# Fitting an antibody Fv to a Campylobacterota DUF448 protein

The starting design is an antibody Fv whose largely acidic loops sit against an arginine-rich, mostly strand surface of a DUF448 domain-containing protein from Campylobacterota.

Target: MKKRVPIRMCIVCQKRELQNSLIRVQKRENKAVLYSGEGRSFYLCKACLSGKHISNIISGRMKIDKRSVEVLLKELSSNVED

Starting design: VH: QVQLQQWGAGLLKPSETLSLTCAVYGVSISDDDWYWIRQPPGKGLEWIGEIYDDGDANYNPSLKSRVTISVDTSKNQFSLKLSSVTAADTAVYYCARADELGGSGAQVAIDIWGQGTMVTVSS VL: DIQMTQSPSSLSASVGDRVTITCRASQSISSRLNWYQQKPGKAPKLLIYAASSLQSGVPSRFSGSGSGTDFTLTISSLQPEDFATYYCQQSNSMPETFGQGTKLEIK

Predicted complex (target, then binder):
């Protein structure tokens, strides 16, 4: 019952980070969506949002429709804007 | 206080599926993260994969197509399956706890190890 | 994958000697480096985590230092029970990887 912040892995760069510093998303069927509290999840670090070809990496590693990944990334990038 | 006990068949033929189980004592399996690690005789250690406290797993890319790590929360156990074994899979297999031991640096270490299970894949 | 290279691969030393083992990462791992001791027929035992933090119950003659790519394990005064193989391990990124090991034999 420890209440420490878990350490998770960015699906793109595969580096370990504190869970609360990562964007938590999930695969639902063939689509990428924000995590809703249960189900299989994966993580993205904020630095990787600006990387090249990240939609291909995520789609390939998670077996998710690339268009769905692109939609999610666009939503996440708009939250990073000033 | 936290202890791991592991078991499974130690002798396999090529193409069979390796199946090992690790029982967790002293802590709920849902509170920590868990590893499988292997060591071929007389050689070094290889990280096989992990399963998080929420049931999500990640695998060494070298083994990903053949490996599954699963948890059974009702039994406080986690398991390893490695399909299509060959002689190259002969090793001692360890279950282990991965614990966050550093403060702010995302520092993970393997602080508790099972006793090990020798798995031999015959020719 | 991040390659971890230990040096030396083996060494012999006498009780009371100061022993130094090095570990080099192929790219920066900050301080995400752990050291383990393994005796024949036994599971590894965590000695040092986060490059320099001593695990509970480990004798203070063991110490670790380094960050980035270059790391060192030091035994300040070797004891008979320190005969073992020592491994470094990076926990910076998946897959986690171990050095090839350093076998320490006591003369």
């Amino acid at each position: 019952m420890k209440k420490r912040v878990p350490i998770r892995m960015c699906i793109v760069c595969q580096k370990r980070e504190l869970q609360n510093s990562l964007i938590r998303v999930q695969k639902r069927e063939n689509k990428a969506v924000l995590y809703s509290g249960e189900g299989r999840s994966f993580y993205l670090c904020k630095a990787c949002l600006s990387g090249k070809h990240i939609s291909n990496i995520i789609s390939g590693r998670m077996k998710i429709d690339k268009r769905s990944v692109e939609v999610l990334l666009k939503e996440l990038s708009s939250n990073v804007e000033d | 206080q936290v202890q791991l006990q592991q078991w499974g068949a130690g002798l396999l033929k090529p193409s069979e599926t390796l199946s090992l189980t690790c029982a967790v004592y002293g802590v709920s399996i849902s509170d920590d993260d868990w590893y499988w690690i292997r060591q071929p005789p007389g050689k070094g250690l290889e990280w096989i994969g992990e399963i998080y406290d929420d049931g999500d797993a990640n695998y060494n890319p070298s083994l990903k197509s053949r490996v599954t790590i699963s948890v059974d929360t009702s039994k406080n156990q986690f398991s390893l399956k490695l399909s299509s074994v060959t002689a190259a899979d002969t090793a001692v297999y360890y279950c282990a706890r991965a614990d966050e031991l550093g403060g702010s640096g995302a520092q993970v270490a393997i602080d508790i190890w099972g006793q090990g299970t020798m798995v031999t894949v015959s020719s | 994958d991040i390659q971890m290279t230990q040096s030396p691969s083996s060494l012999s030393a006498s009780v009371g000697d100061r022993v130094t083992i090095t570990c080099r990462a192929s790219q920066s791992i900050s301080s995400r480096l752990n050291w383990y001791q393994q005796k024949p027929g036994k599971a590894p035992k965590l000695l040092i985590y986060a490059a320099s933090s001593l695990q509970s119950g480990v004798p203070s003659r063991f110490s670790g230092s380094g960050s980035g790519t270059d790391f060192t394990l030091t035994i300040s005064s070797l004891q008979p029970e320190d005969f073992a193989t020592y491994y470094c391990q990076q926990s910076n990124s998946m897959p986690e990887t171990f050095g090839q090991g350093t076998k320490l034999e006591i003369k």

H: and L: mark the binder's heavy and light chains, each numbered sequentially; unprefixed residues belong to the target. All structures and outcomes here come from computation, with nothing measured in an assay.

H:Glu50 and L:Glu96 form salt bridges with Arg16, H:Asp33 and H:Asp53 with Arg8, H:Asp54 with Arg24, and H:Asp99 with Arg4. CDR-H3 covers Ile7, while CDR-L3 makes backbone hydrogen bonds to Gln14 and Arg16. This design is initially the current lead, against which each trial is judged.

## H:D31L/L:S93Q

What do leucine in CDR-H1 and glutamine in CDR-L3 do? They are predicted to impair binding. H:Asp31 had hydrogen-bonded to the Met1 backbone, which a leucine side chain cannot do, and L:Ser93 had grazed Gln14 and Lys15. The variant has no reliable placement, so either replacement could be responsible.

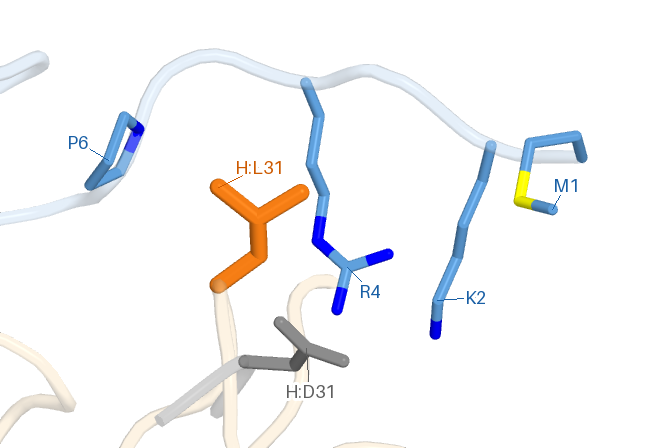
H:D31L beside Met1, Lys2, Arg4 and Pro6, with the old side chain gray, the new one orange and target residues blue. Dashes in these pictures mark polar contacts in a single prediction; the text goes by what most predictions agree on, which may be fewer bonds.

## H:N58E/L:E96D

What if CDR-H2 gains an acid and CDR-L3's is shortened? This is predicted to improve binding, and becomes the current lead. H:Asn58 only brushed Met9; glutamate rests against it and pairs with Arg40, a plausible source of the gain. L:Asp96 keeps the Arg16 salt bridge. Elsewhere, H:Asp54 replaces H:Asp33 at Arg8, and L:Ser91 gains a backbone hydrogen bond to Arg16 while H:Asp56 loses a bond to Ser41.

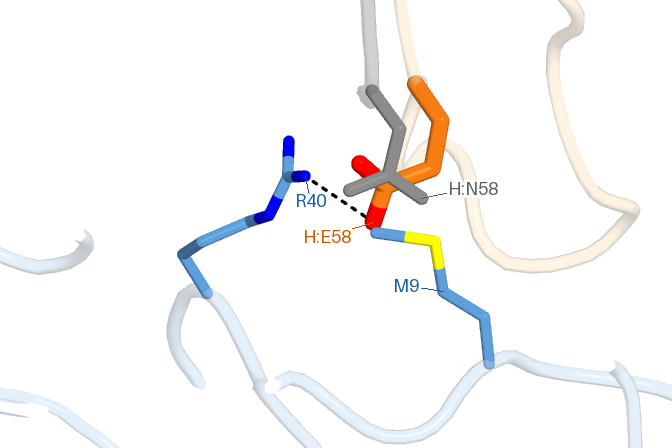
H:N58E with Met9 and Arg40.

## L:M94F/L:D96E

How does CDR-L3 take phenylalanine together with the longer acid? The pair is predicted to be damaging. L:Phe94 preserves methionine's Met9 contact and backbone bond to Gln14, and also touches Arg16, with which L:Glu96 still pairs. Two larger side chains may crowd that arginine, but the contacts show no clear cause.

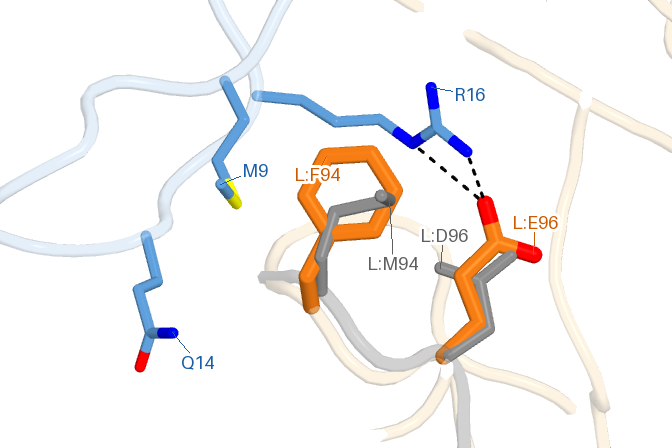
L:M94F/L:D96E with Met9, Gln14 and Arg16.

## H:A57T/L:M94F

And phenylalanine alongside threonine in CDR-H2? These replacements are predicted to be tolerated, leaving the current lead unchanged. H:Thr57 bonds to Arg40 through its backbone, as alanine did, and L:Phe94 reproduces methionine's contacts with Met9 and Gln14. Backbone bonds can survive a change of side chain.

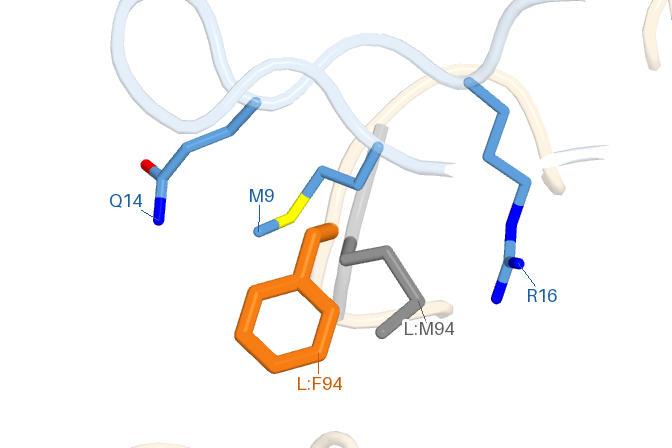
L:M94F with Met9, Gln14 and Arg16.

## H:E100Y/L:M94D

What if CDR-H3 gives up an acid and CDR-L3 gains one? Binding is predicted to be greatly impaired, and the model cannot place the binder with confidence. H:Glu100 had lain against Ile7, and L:Met94 against Met9. Tyrosine's bulk may not fit, or aspartate may make a poor neighbor for methionine.

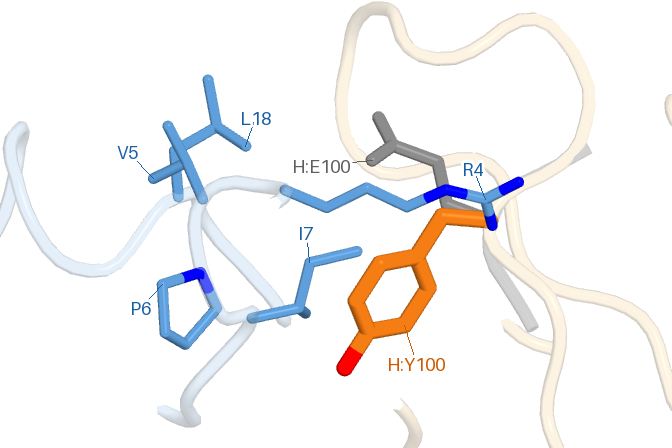
H:E100Y with Arg4, Val5, Pro6, Ile7 and Leu18.

## H:D32G/H:D54G/L:D96S

How does removing three aspartates fare? It is predicted to be very damaging, with no dependable pose. H:Asp32 only skirted Arg4, but H:Asp54 paired with Arg8 and Arg24, and L:Asp96 with Arg16. Neither glycine nor serine can balance an arginine's charge, which probably matters on so basic a surface.

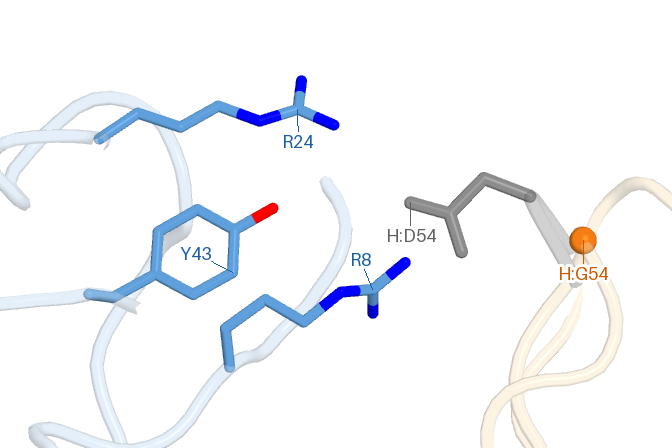
H:D54G with Arg8, Arg24 and Tyr43.

## H:Y52E/L:R32M

What about glutamate in CDR-H2 and methionine in CDR-L1? Together they are predicted to impair binding severely, leaving the pose uncertain. H:Tyr52 had rested against Arg8. L:Arg32, although near the like-charged Lys15, had hydrogen-bonded to the Arg16 backbone. Making the binder more negative apparently does not compensate for losing these specific contacts.

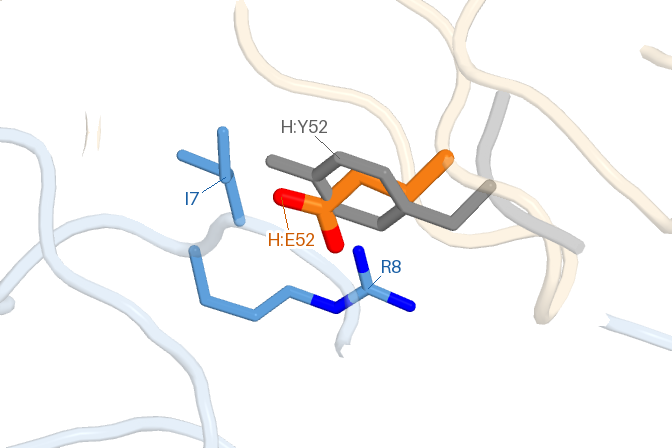
H:Y52E with Ile7 and Arg8.

## H:D31G/L:D96E

What follows from glycine in CDR-H1 plus the longer CDR-L3 acid? The combination is predicted to be highly damaging. H:Gly31 loses aspartate's faint touch on Arg4, while L:Glu96 retains the Arg16 salt bridge. Such small contact changes do not explain the drop; glycine may loosen the loop.

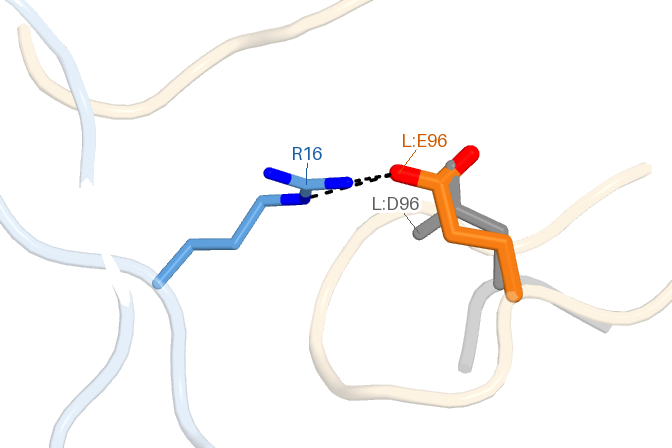
L:D96E with Arg16.

## H:Y52W/H:D54E

What happens when two CDR-H2 side chains grow? This is predicted to impair binding. Tryptophan meets Arg8 as tyrosine did, but H:Glu54 loses aspartate's bridges to Arg8 and Arg24 and merely grazes the target's Tyr35. H:Asp33 regains Arg8, while H:Ala57 and H:Glu58 lose their bonds to Arg40. The loop's fit seems to depend on size as well as charge.

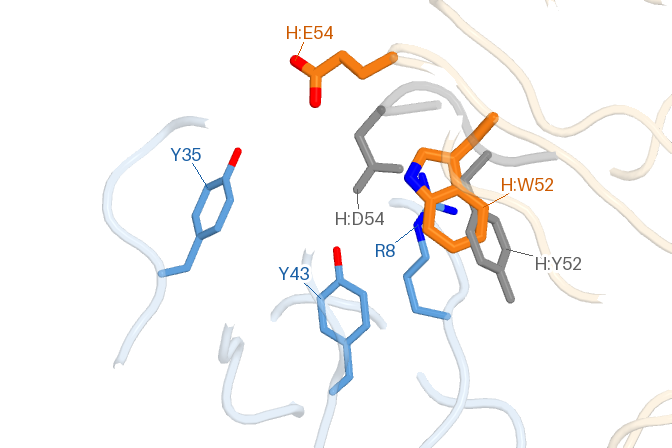
H:Y52W/H:D54E with the target's Arg8, Tyr35 and Tyr43, the old binder overlaid on the new pose.

## H:D33W/H:G105T

How do tryptophan in CDR-H1 and threonine in CDR-H3 fare? They are predicted to impair binding sharply, and no trustworthy pose emerges. In the current lead, H:Asp33 pairs with Arg4, and H:Gly105 lightly touches Ile7 and Leu18. Trading a salt bridge for a bulky ring is a likely cost, though threonine could contribute.

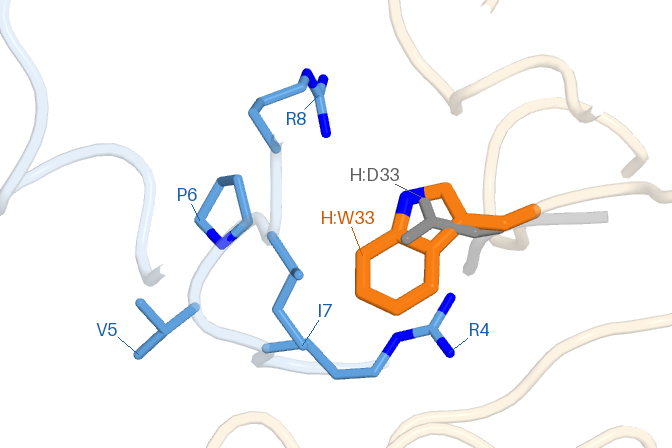
H:D33W with Arg4, Val5, Pro6, Ile7 and Arg8.

## H:V108L/L:M94F

What about larger hydrophobic residues in CDR-H3 and CDR-L3? The pair is predicted to be advantageous and becomes the current lead. H:Leu108 keeps valine's Ile7 contact and also reaches Arg16. L:Phe94 nestles against Gln14 as well as Met9, keeping its backbone bond, though L:Ser91 loses its bond to Arg16. Fuller packing probably helps; phenylalanine brought no gain in earlier pairings, so leucine or the combination may be responsible.

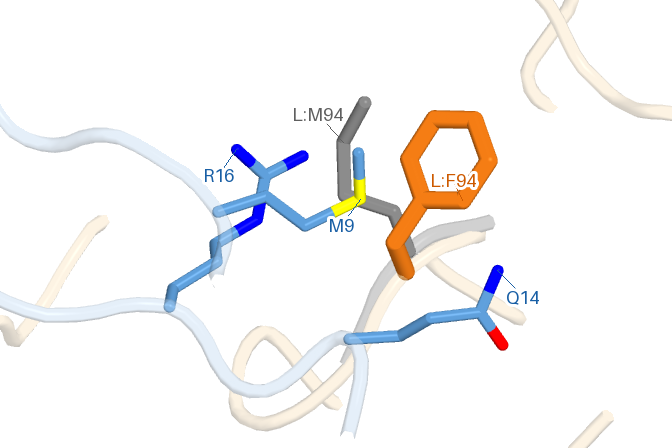
L:M94F with Met9, Gln14 and Arg16.

## H:L108P/L:R32Y

What do proline in CDR-H3 and tyrosine in CDR-L1 bring? They are predicted to be severely damaging, with the binder's position unresolved. Proline may bend the loop and forfeit leucine's contacts with Ile7 and Arg16. Tyrosine removes the arginine that bonded to the Arg16 backbone. Both trials replacing L:Arg32 fare badly, though neither isolates it.

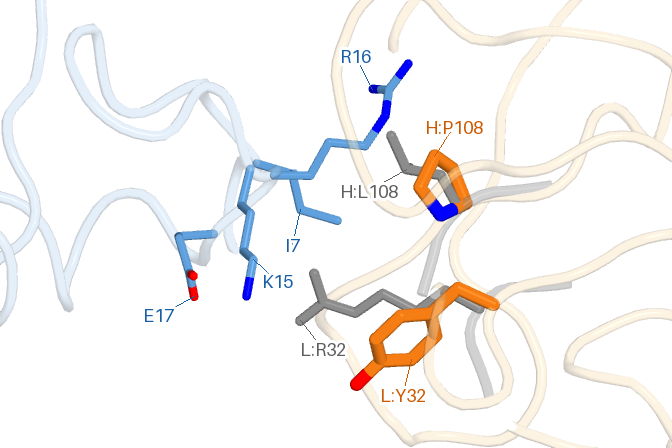
H:L108P/L:R32Y with Ile7, Lys15, Arg16 and Glu17.

## L:F94D/L:D96E

What if CDR-L3 carries acids at both positions? This is predicted to impair binding greatly. L:Asp94 adds an Arg16 salt bridge and still touches Met9, but loses phenylalanine's packing against Gln14. L:Glu96 keeps its bridge and presses against Arg16. H:Tyr35 loses its Arg16 hydrogen bond, and L:Asn92 its Lys15 contact. With H:Glu50 also serving Arg16, three acids may repel one another.

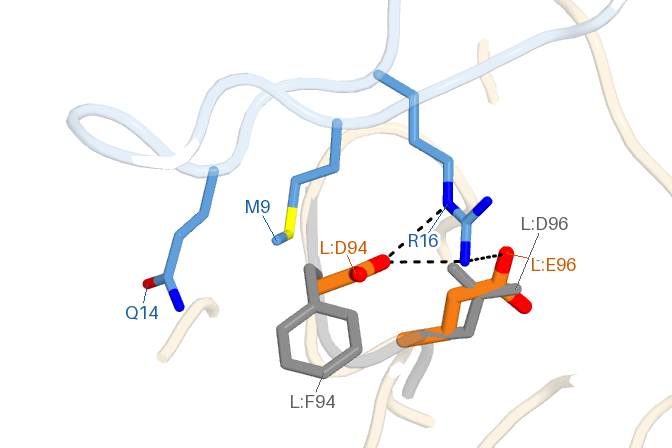
L:F94D/L:D96E with Met9, Gln14 and Arg16.

## H:D32K/H:A57T/H:D99N

How does the heavy chain respond to lysine, threonine and asparagine? The trio is predicted to improve binding and becomes the current lead. Both aspartates had only skimmed Arg4. H:Lys32 now sits near that like charge, H:Asn99 makes no lasting contact, and H:Thr57 keeps the backbone bond to Arg40.

The benefit appears indirect: Arg4 gains salt bridges with H:Asp53 and H:Glu100 and a bond to the H:Asp31 backbone. These may outweigh the lost links from H:Tyr35 to Arg16 and H:Asp54 to Arg8. No single replacement can take the credit.

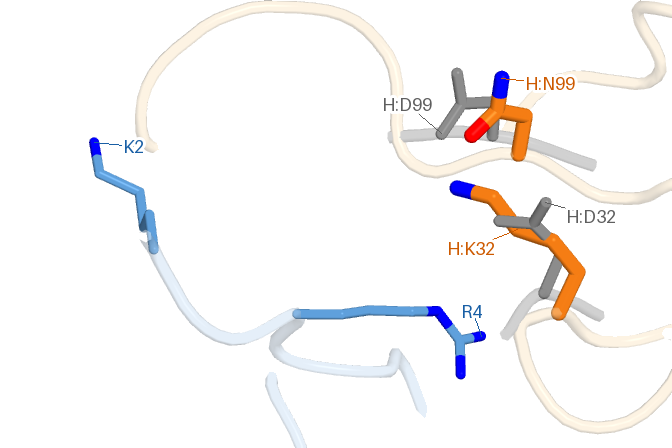
H:D32K/H:D99N with Lys2 and Arg4.

## H:G105S/L:D96E

What does serine in CDR-H3 do alongside the longer CDR-L3 acid? The pair is predicted to be tolerated, and the current lead stays. Serine, like glycine, just brushes Leu18, and L:Glu96 maintains the Arg16 bridge. H:Ala106 gains contact with Leu18 while H:Leu108 loses Arg16. Glutamate's effect here seems to depend on the accompanying residues.

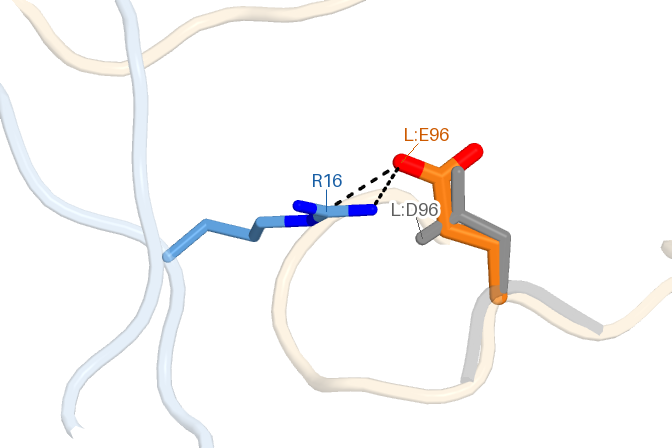
L:D96E with Arg16.

## What the target wants

The best design carries H:D32K/H:A57T/H:N58E/H:D99N/H:V108L/L:M94F/L:E96D. It has a confidently modelled interface and is predicted to bind far better than the start.

Final design: VH: QVQLQQWGAGLLKPSETLSLTCAVYGVSISDKDWYWIRQPPGKGLEWIGEIYDDGDTEYNPSLKSRVTISVDTSKNQFSLKLSSVTAADTAVYYCARANELGGSGAQLAIDIWGQGTMVTVSS VL: DIQMTQSPSSLSASVGDRVTITCRASQSISSRLNWYQQKPGKAPKLLIYAASSLQSGVPSRFSGSGSGTDFTLTISSLQPEDFATYYCQQSNSFPDTFGQGTKLEIK

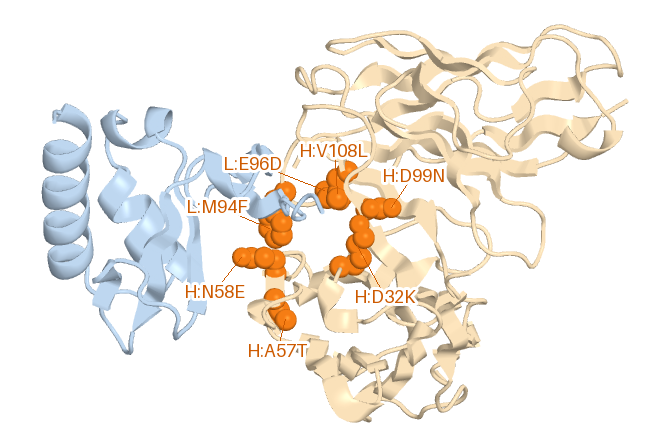
The final complex, with the target pale blue, the binder pale orange and side chains differing from the start as orange spheres.

The predictions favor well-placed acids facing the target's arginines: H:Asp33 and H:Asp53 for Arg4 and Arg8, H:Glu100 for Arg4, H:Asp54 for Arg24, H:Glu58 for Arg40, and H:Glu50 and L:Asp96 for Arg16. They also favor hydrophobic or aromatic cover, with H:Leu108 at Ile7, L:Phe94 at Met9 and H:Tyr52 at Arg8, and keeping L:Arg32 and the CDR-L3 backbone bonds to Gln14 and Arg16.

They disfavor combinations that strip paired acids, enlarge H:Tyr52 and H:Asp54, replace H:Asp31, or introduce aspartate at L:94 or proline at H:108. More negative charge is not automatically better: H:32 and H:99 can do without it, and an acid seems most useful where it reaches an arginine without displacing good packing.